The target is the acyl-coenzyme A thioesterase PaaI from Bacteroidota, possibly a single domain of it: MIVENHIQKDEFAKLIGIEILEAYNGYAKMRMPITKNHLNGLGSVQGGALFTLADYTMGAASNSMGGECVTLNAQIDYFRGKSEGVLISIAKPVKQGKTIILYDVEVRMEDTDQLIAVFRGTAFRKR

The starting binder is a 125-residue nanobody: QVQLVESGGGSVQAGGSLRLSCAASGTLSDFNHVGWFRQAPGKEREGVAALNTKYGTTYYADSVKGRFTVSLDNAKNTVYLQMNSLKPEDTALYYCAATGNRDGRVLDPNDYDYWGQGTQVTVSA

Backbone model:
């Protein structure tokens, strides 16, 4: 189930090939096949692409409950570099307030479930 | 210390079904991955079917896809392996395993910390 809202209008997410699989009830799941355009100079998925995937996942999750949510802050830890395969990103709320929603997002390989990155973010509900 | 105890093994003719169960002394949903491995005589232990306990995502070896189903019942603290359309090639000692390692491959036996003693599955032609 994917709640329709402004999150589908994100042109940067489209540019880097992020696919929305689920976005409802404060949860989201994304898929991003790795392409050459994601790779850094060492041949691994660029840290910024991983951050964008995780941040977009939190954005979809937080906005799936109505209103307009933006990222207040976030931190990402990169565990592993990959040059190919498919990434799965899942956002799960840690604490849900009216204005502040804390999220964990994990980025994992679709085939092995191997951990690629861990993201902790704070979504801020503007309205 | 977590203890894992398998049951449900036995002998069956090809085309038959068996359901393996694995009971745990610790809470299975507190692990990262839980699943089933097997070892046939003279072969290396291999991943069969496992799941991520946080998201419920299931993973299968290609050789068992469409025939086997792994599931976790949190209320009974038990992981199951439903094996349908069994083949002689499925004959092996089947192990339940679990790991708290967040950074492991779901079907790689080297990434698992806790192991049961195994239950024998024998499939005759």
């Amino acid at each position: 189930m994917i709640v329709e809202n402004h999150i589908q209008k994100d042109e940067f997410a489209k540019l880097i090939g992020i696919e929305i699989l689920e976005a409802y009830n404060g949860y989201a799941k994304m898929r991003m096949p790795i392409t050459k355009n994601h790779l850094n100079g060492l041949g691994s998925v660029q840290g910024g692409a991983l951050f964008t995937l995780a941040d977009y996942t939190m954005g979809a999750a937080s906005n799936s409950m109505g209103g307009e949510c933006v990222t207040l802050n976030a931190q990402i830890d990169y565990f592993r570099g990959k040059s190919e395969g498919v990434l799965i990103s899942i956002a799960k709320p840690v604490k849900q307030g009216k204005t502040i929603i804390l999220y964990d997002v994990e980025v994992r390989m679709e085939d092995t479930d191997q951990l690629i990155a861990v993201f902790r973010g704070t979504a801020f509900r503007k309205r | 210390q977590v203890q894992l105890v398998e049951s449900g093994g036995g002998s069956v003719q090809a085309g038959g079904s068996l359901r393996l169960s694995c009971a745990a002394s610790g809470t299975l949903s507190d692990f990262n991955h839980v699943g089933w491995f097997r070892q046939a005589p003279g072969k290396e232990r291999e991943g069969v079917a496992a799941l991520n306990t946080k998201y419920g995502t299931t993973y299968y070896a290609d050789s068992v896809k469409g025939r086997f189903t792994v599931s976790l019942d949190n209320a009974k603290n038990t992981v199951y392996l439903q094996m349908n359309s069994l083949k002689p090639e499925d004959t092996a000692l089947y192990y339940c395993a679990a790991t708290g390692n967040r950074d492991g491959r779901v079907l790689d036996p080297n990434d698992y910390d806790y192991w049961g003693q195994g239950t024998q599955v024998t499939v005759s032609a």

The site spans the target's strand residues Ile90, Lys92, Asp104, Glu106, Arg108, Met109 and Val118, and its loop residues Phe79, Arg80 and Glu110 through Leu115. Numbering runs sequentially along each chain, without an antibody scheme. All structures and effects on binding here are computed estimates, not measurements. The reference is the best design so far, initially the starting nanobody.

The first design puts histidine in place of the binder's Asn52, a CDR2 residue that hydrogen-bonds to the target's Asp113. Against the target, the variant is predicted to perform far worse than the reference. No reliable pose emerges. The larger ring may be unable to offer a hydrogen bond where the compact amide does.

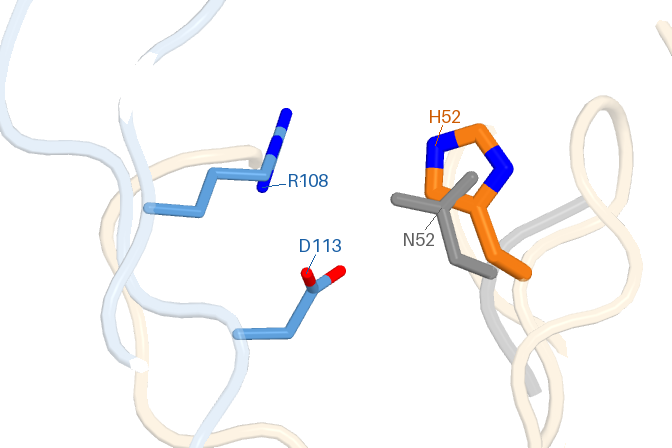
Histidine in place of Asn52, overlaid on the earlier pose near Arg108 and Asp113, with the old side chain gray, the new one orange and target residues blue. Here and below, any dashes link polar atoms that lie close in one sampled model; the text goes by what most predictions agree on, which may be fewer bonds.

Next come asparagine in place of His33 (CDR1) and serine in place of Arg105 (CDR3). His33 hydrogen-bonds to the target's Asp113, and Arg105 rests against its Thr112 and Gln114. The variant is annotated as strongly lowering predicted affinity. Its placement is uncertain. Both new side chains are shorter and may fall short of the target loop, but their effects cannot be separated.

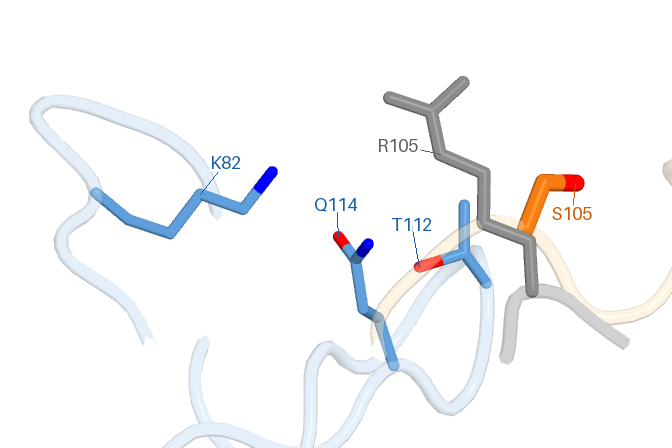
Serine in place of Arg105, overlaid on the earlier pose beside target Lys82, Thr112 and Gln114.

Lysine goes in place of Tyr55 (CDR2), together with asparagine in place of Gly104 (CDR3). The tyrosine lies against the target's Ile90 and Glu106, while the glycine only grazes Thr112, Asp113 and Gln114. The prediction for this pair: probably a much worse binder. The complex is not modelled with confidence. Losing the ring, crowding the glycine position, or both could be responsible.

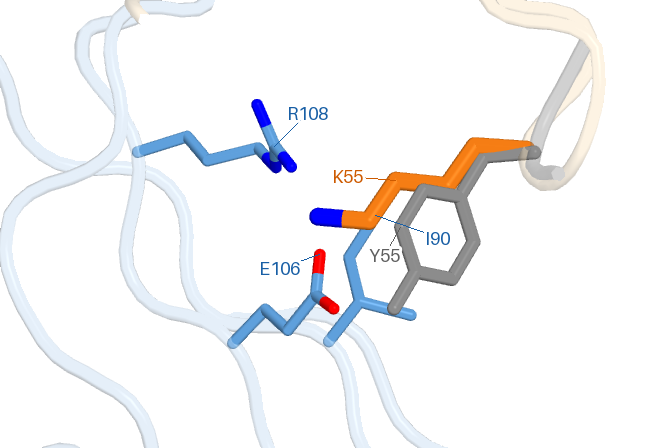
Lysine in place of Tyr55, overlaid on the earlier pose near target Ile90, Glu106 and Arg108.

Another design puts phenylalanine in place of Tyr55, the ring over the target's Ile90 and Glu106. It is predicted to outperform the reference. Phe55 keeps both contacts and adds Lys92. Isoleucine and the carbon stems of lysine and glutamate offer a nonpolar surface, which plausibly suits a ring with no hydroxyl to accommodate. Phe55 is carried forward.

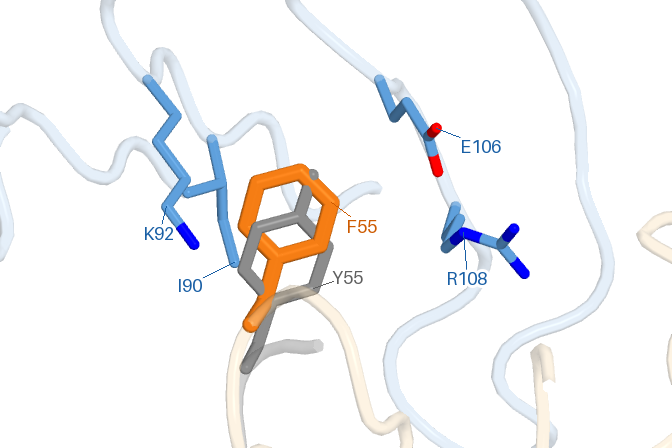
Phenylalanine in place of Tyr55, with target Ile90, Lys92, Glu106 and Arg108.

Glutamate in place of Asn32 (CDR1) is paired with tyrosine in place of Gly104. Asn32 hydrogen-bonds to the target's Arg108, and Gly104 skims the loop around Asp113. The annotation is a large drop in computed affinity. There is no dependable pose. Glutamate could in principle pair with Arg108, but any benefit may be masked by a bulky ring at the glycine position.

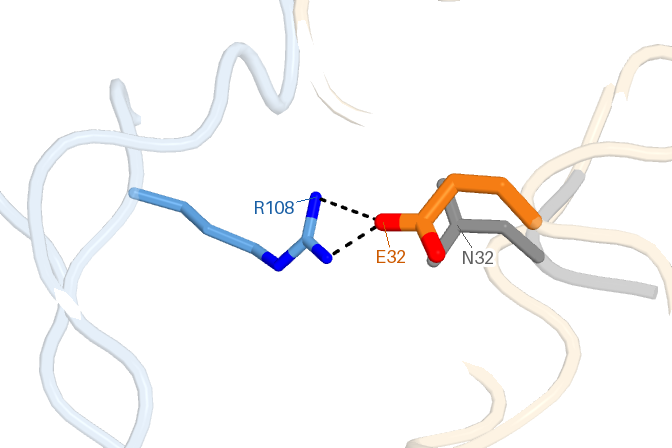
Glutamate in place of Asn32, with target Arg108.

Two neighbors in CDR3 change together: phenylalanine in place of Asp103, which forms a salt bridge with the target's Arg80, and arginine in place of the lightly contacting Gly104. This is probably a far weaker binder, by prediction. The binding arrangement is unresolved. Removing the acid and adding a positive charge near Arg80 could hurt, as could losing glycine's flexibility.

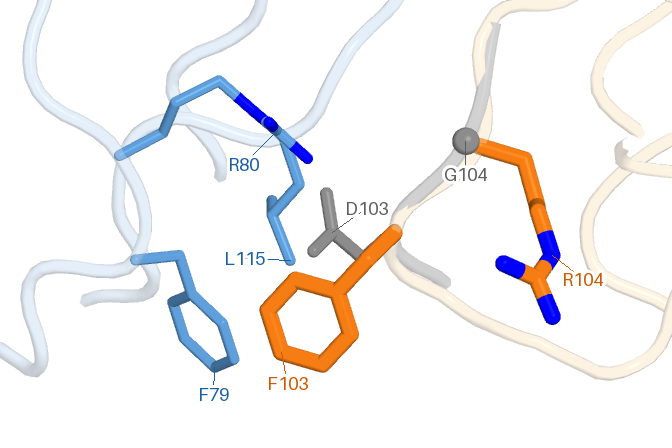
Phenylalanine in place of Asp103 and arginine in place of Gly104, overlaid on the earlier pose near target Phe79, Arg80 and Leu115.

Tyrosine returns in place of Phe55, alongside tryptophan in place of Arg102 (CDR3). Phe55 covers the target's Ile90, Lys92 and Glu106, and Arg102 forms a salt bridge with Glu106 while sitting near the like-charged Arg108. The variant is expected to perform worse than the reference.

Tyr55 keeps the packing and hydrogen-bonds to Glu106, while Trp102 lies against the target's Phe79 and Leu115. The binder's Asn52 gains packing with Asp113, and its Asp103 a backbone hydrogen bond to Gln114. These gains apparently do not repay the loss of two salt bridges, that of Arg102 and one between the binder's Lys54 and the target's Asp104, though neither replacement is isolated here.

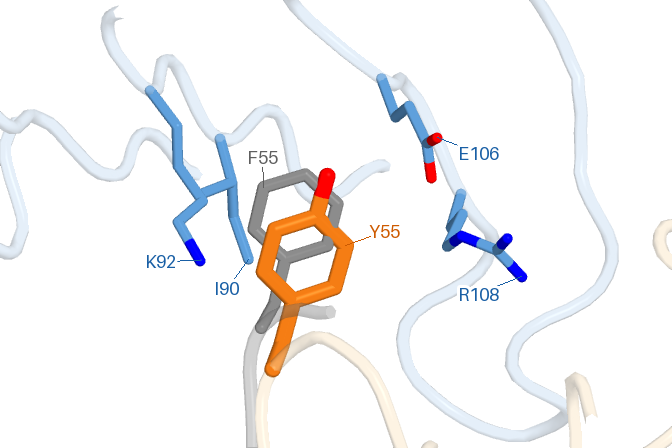
Tyrosine in place of Phe55, with target Ile90, Lys92, Glu106 and Arg108.

Tryptophan in place of Arg102, the partner of the target's Glu106, now comes with leucine in place of Phe55, the ring on the Ile90 patch. The variant is annotated as sharply reducing predicted affinity. It yields no trustworthy pose. It differs from the preceding design only at position 55, suggesting that a flat ring serves there better than a branched hydrophobic side chain.

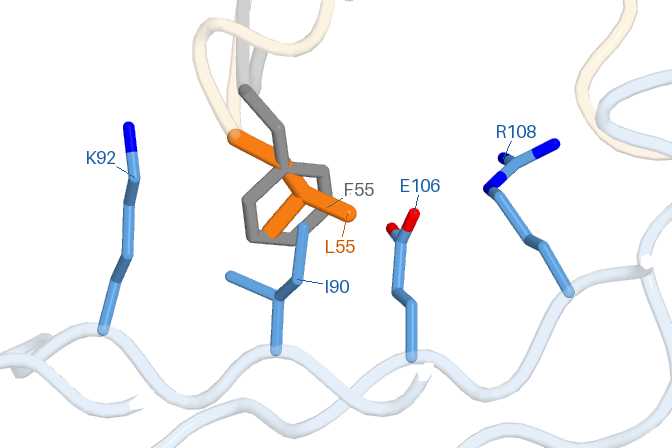
Leucine in place of Phe55, with target Ile90, Lys92, Glu106 and Arg108.

Lysine in place of Gly104, which hardly meets the target, is tested alone. The computed verdict: probably a much poorer binder. No pose can be assigned with confidence. Contacts do not explain this, but glycine may permit a backbone turn that CDR3 needs. That would also fit the three paired designs that replace it.

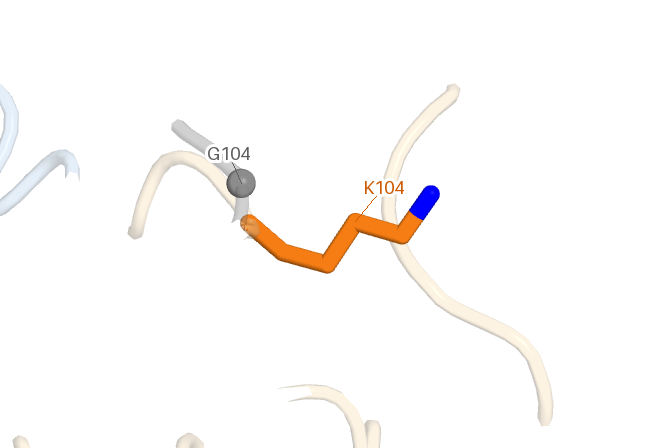
Lysine in place of Gly104, with no target residue close enough to be drawn.

Glutamate goes in place of Asp103, the acid paired with the target's Arg80. Against the target, this design is predicted to do better than the reference. Glu103 retains the salt bridge and also leans on Phe79. The extra methylene probably lets one side chain reach both partners. Glu103 joins Phe55 in the reference.

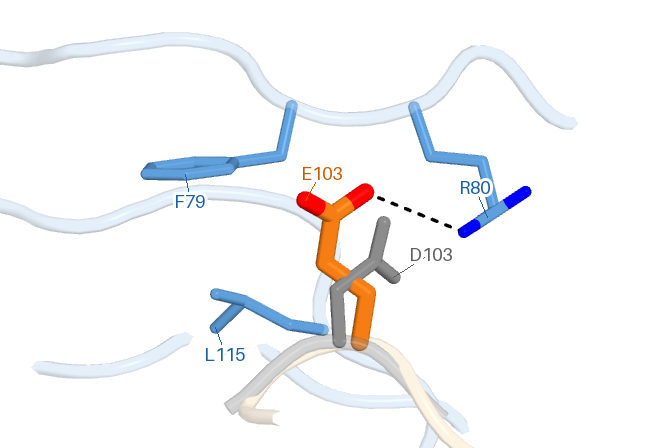
Glutamate in place of Asp103, with target Phe79, Arg80 and Leu115.

The next design has tyrosine in place of Arg102, which has a salt bridge to the target's Glu106 and a backbone hydrogen bond to the nearby Arg108. It is annotated as greatly lowering modelled affinity. Tyr102 settles against the target's Leu115, with a hydrogen bond between their backbones, but both former bonds go and the binder's Glu103 leaves Phe79. As with tryptophan, aromatic packing seems a poor substitute for the charge pair.

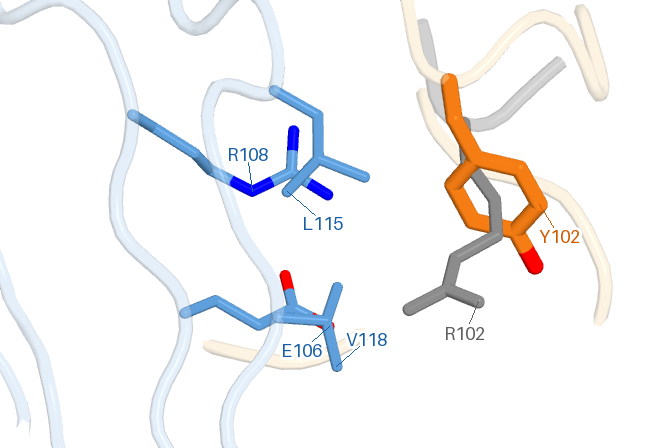
Tyrosine in place of Arg102, with target Glu106, Arg108, Leu115 and Val118.

Lysine goes in place of Glu103, which touches the target's Phe79 and pairs with Arg80. The prediction: probably a worse binder. Lys103 still contacts Phe79, but the salt bridge is gone. A long side chain evidently supplies the packing, while a negative charge seems needed to take advantage of Arg80.

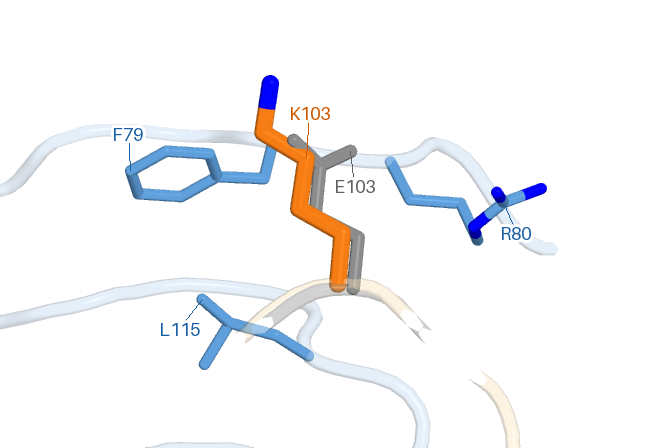
Lysine in place of Glu103, with target Phe79, Arg80 and Leu115.

In CDR1, tryptophan in place of Asn32 accompanies asparagine in place of His33. Asn32 hydrogen-bonds to the target's Arg108, and His33 both hydrogen-bonds to and rests on Asp113. The variant is predicted to fall far below the reference. Its position on the target is uncertain. Tryptophan may crowd Arg108, and asparagine may miss Asp113. Both designs with Asn33 fare badly, but neither tests it alone.

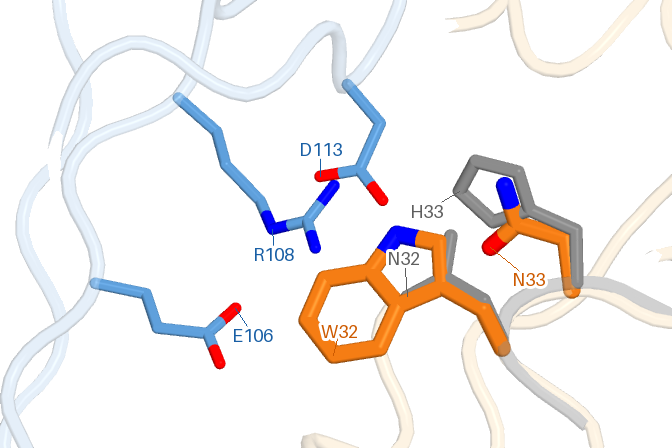
Tryptophan in place of Asn32 and asparagine in place of His33, overlaid on the earlier pose near target Glu106, Arg108 and Asp113.

Asparagine is tried in place of Phe55, which spans the target's Ile90, Lys92 and Glu106. The annotation is a steep loss of predicted affinity. Asn55 reaches only Ile90. The binder's Lys54 also loses its salt bridges to the target's Asp104 and Glu106, and Asn32 its hydrogen bond to Arg108. The ring therefore seems to hold neighboring contacts in position as well as making its own.

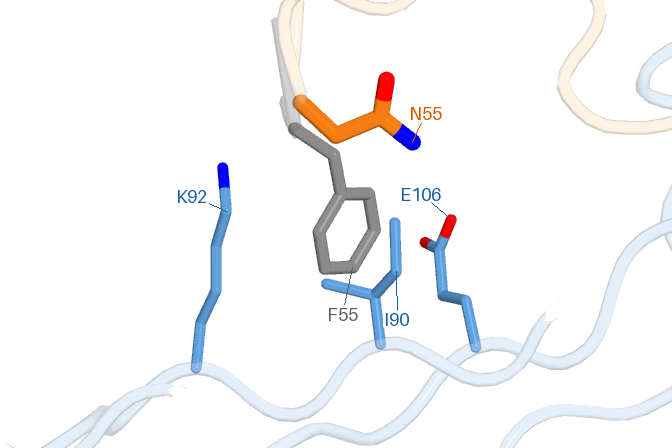
Asparagine in place of Phe55, with target Ile90, Lys92 and Glu106.

Aspartate in place of Asn32 is combined with lysine in place of His33. The old residues hydrogen-bond to the target's Arg108 and Asp113, respectively. By prediction, this is probably a better binder. Asp32 forms a salt bridge with Arg108, and Lys33 forms one with Asp113 while packing against it. The binder's Asn52 gains packing with Asp113, and Arg102 trades its backbone bond to Arg108 for packing and a backbone bond with Leu115.

The two charge pairs seem to outweigh the like charges nearby: the target's Glu106 and Asp113 for Asp32, and Arg108 for Lys33. Neither replacement can be credited alone, and both are kept.

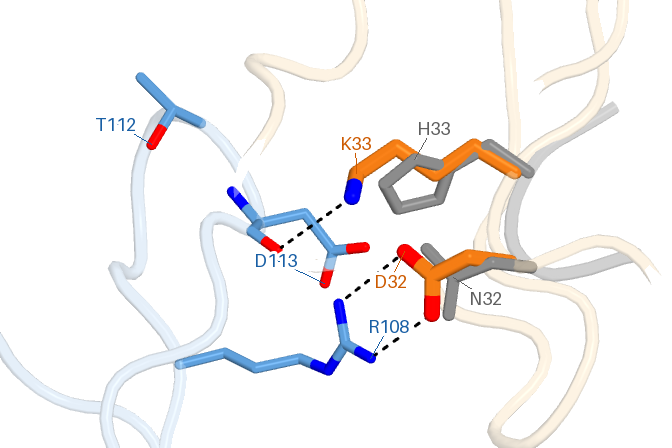
Aspartate in place of Asn32 and lysine in place of His33, with target Arg108, Thr112 and Asp113.

The best design overall carries Asp32, Lys33, Phe55 and Glu103. It is predicted to bind far better than the starting nanobody, with a confidently modelled interface: QVQLVESGGGSVQAGGSLRLSCAASGTLSDFDKVGWFRQAPGKEREGVAALNTKFGTTYYADSVKGRFTVSLDNAKNTVYLQMNSLKPEDTALYYCAATGNREGRVLDPNDYDYWGQGTQVTVSA

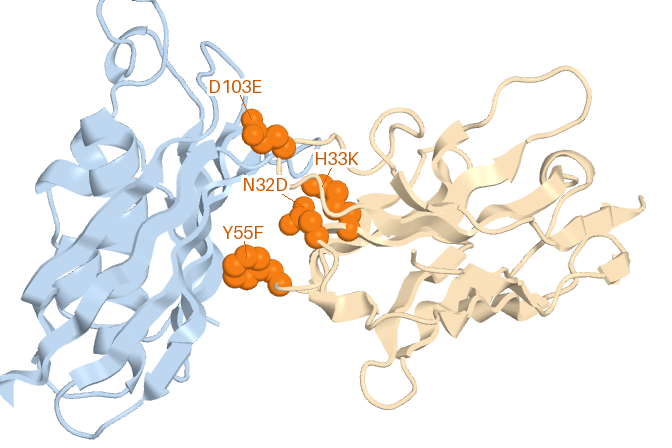
The final complex, with the target pale blue, the binder pale orange and side chains that differ from the start as orange spheres.

For this target, the predictions favor matched charges around an aromatic anchor. The anchor is phenylalanine at binder position 55, covering the target's Ile90, Lys92 and Glu106. Positive side chains at 54 and 102 meet the target's Glu106, with Lys54 also reaching its Asp104. Glutamate at 103 serves both Arg80 and Phe79, and aspartate at 32 with lysine at 33 complements Arg108 and Asp113. The target's loop around Asp113 is further held by the binder's Asn52, Tyr59, Arg105 and Val106, although Tyr59 and Val106, like Lys54, are never varied.

The predictions argue against a nonaromatic residue at 55, a ring in place of Arg102, a positive charge at 103 and histidine at 52. They also favor keeping glycine at 104, despite how little of the target it touches.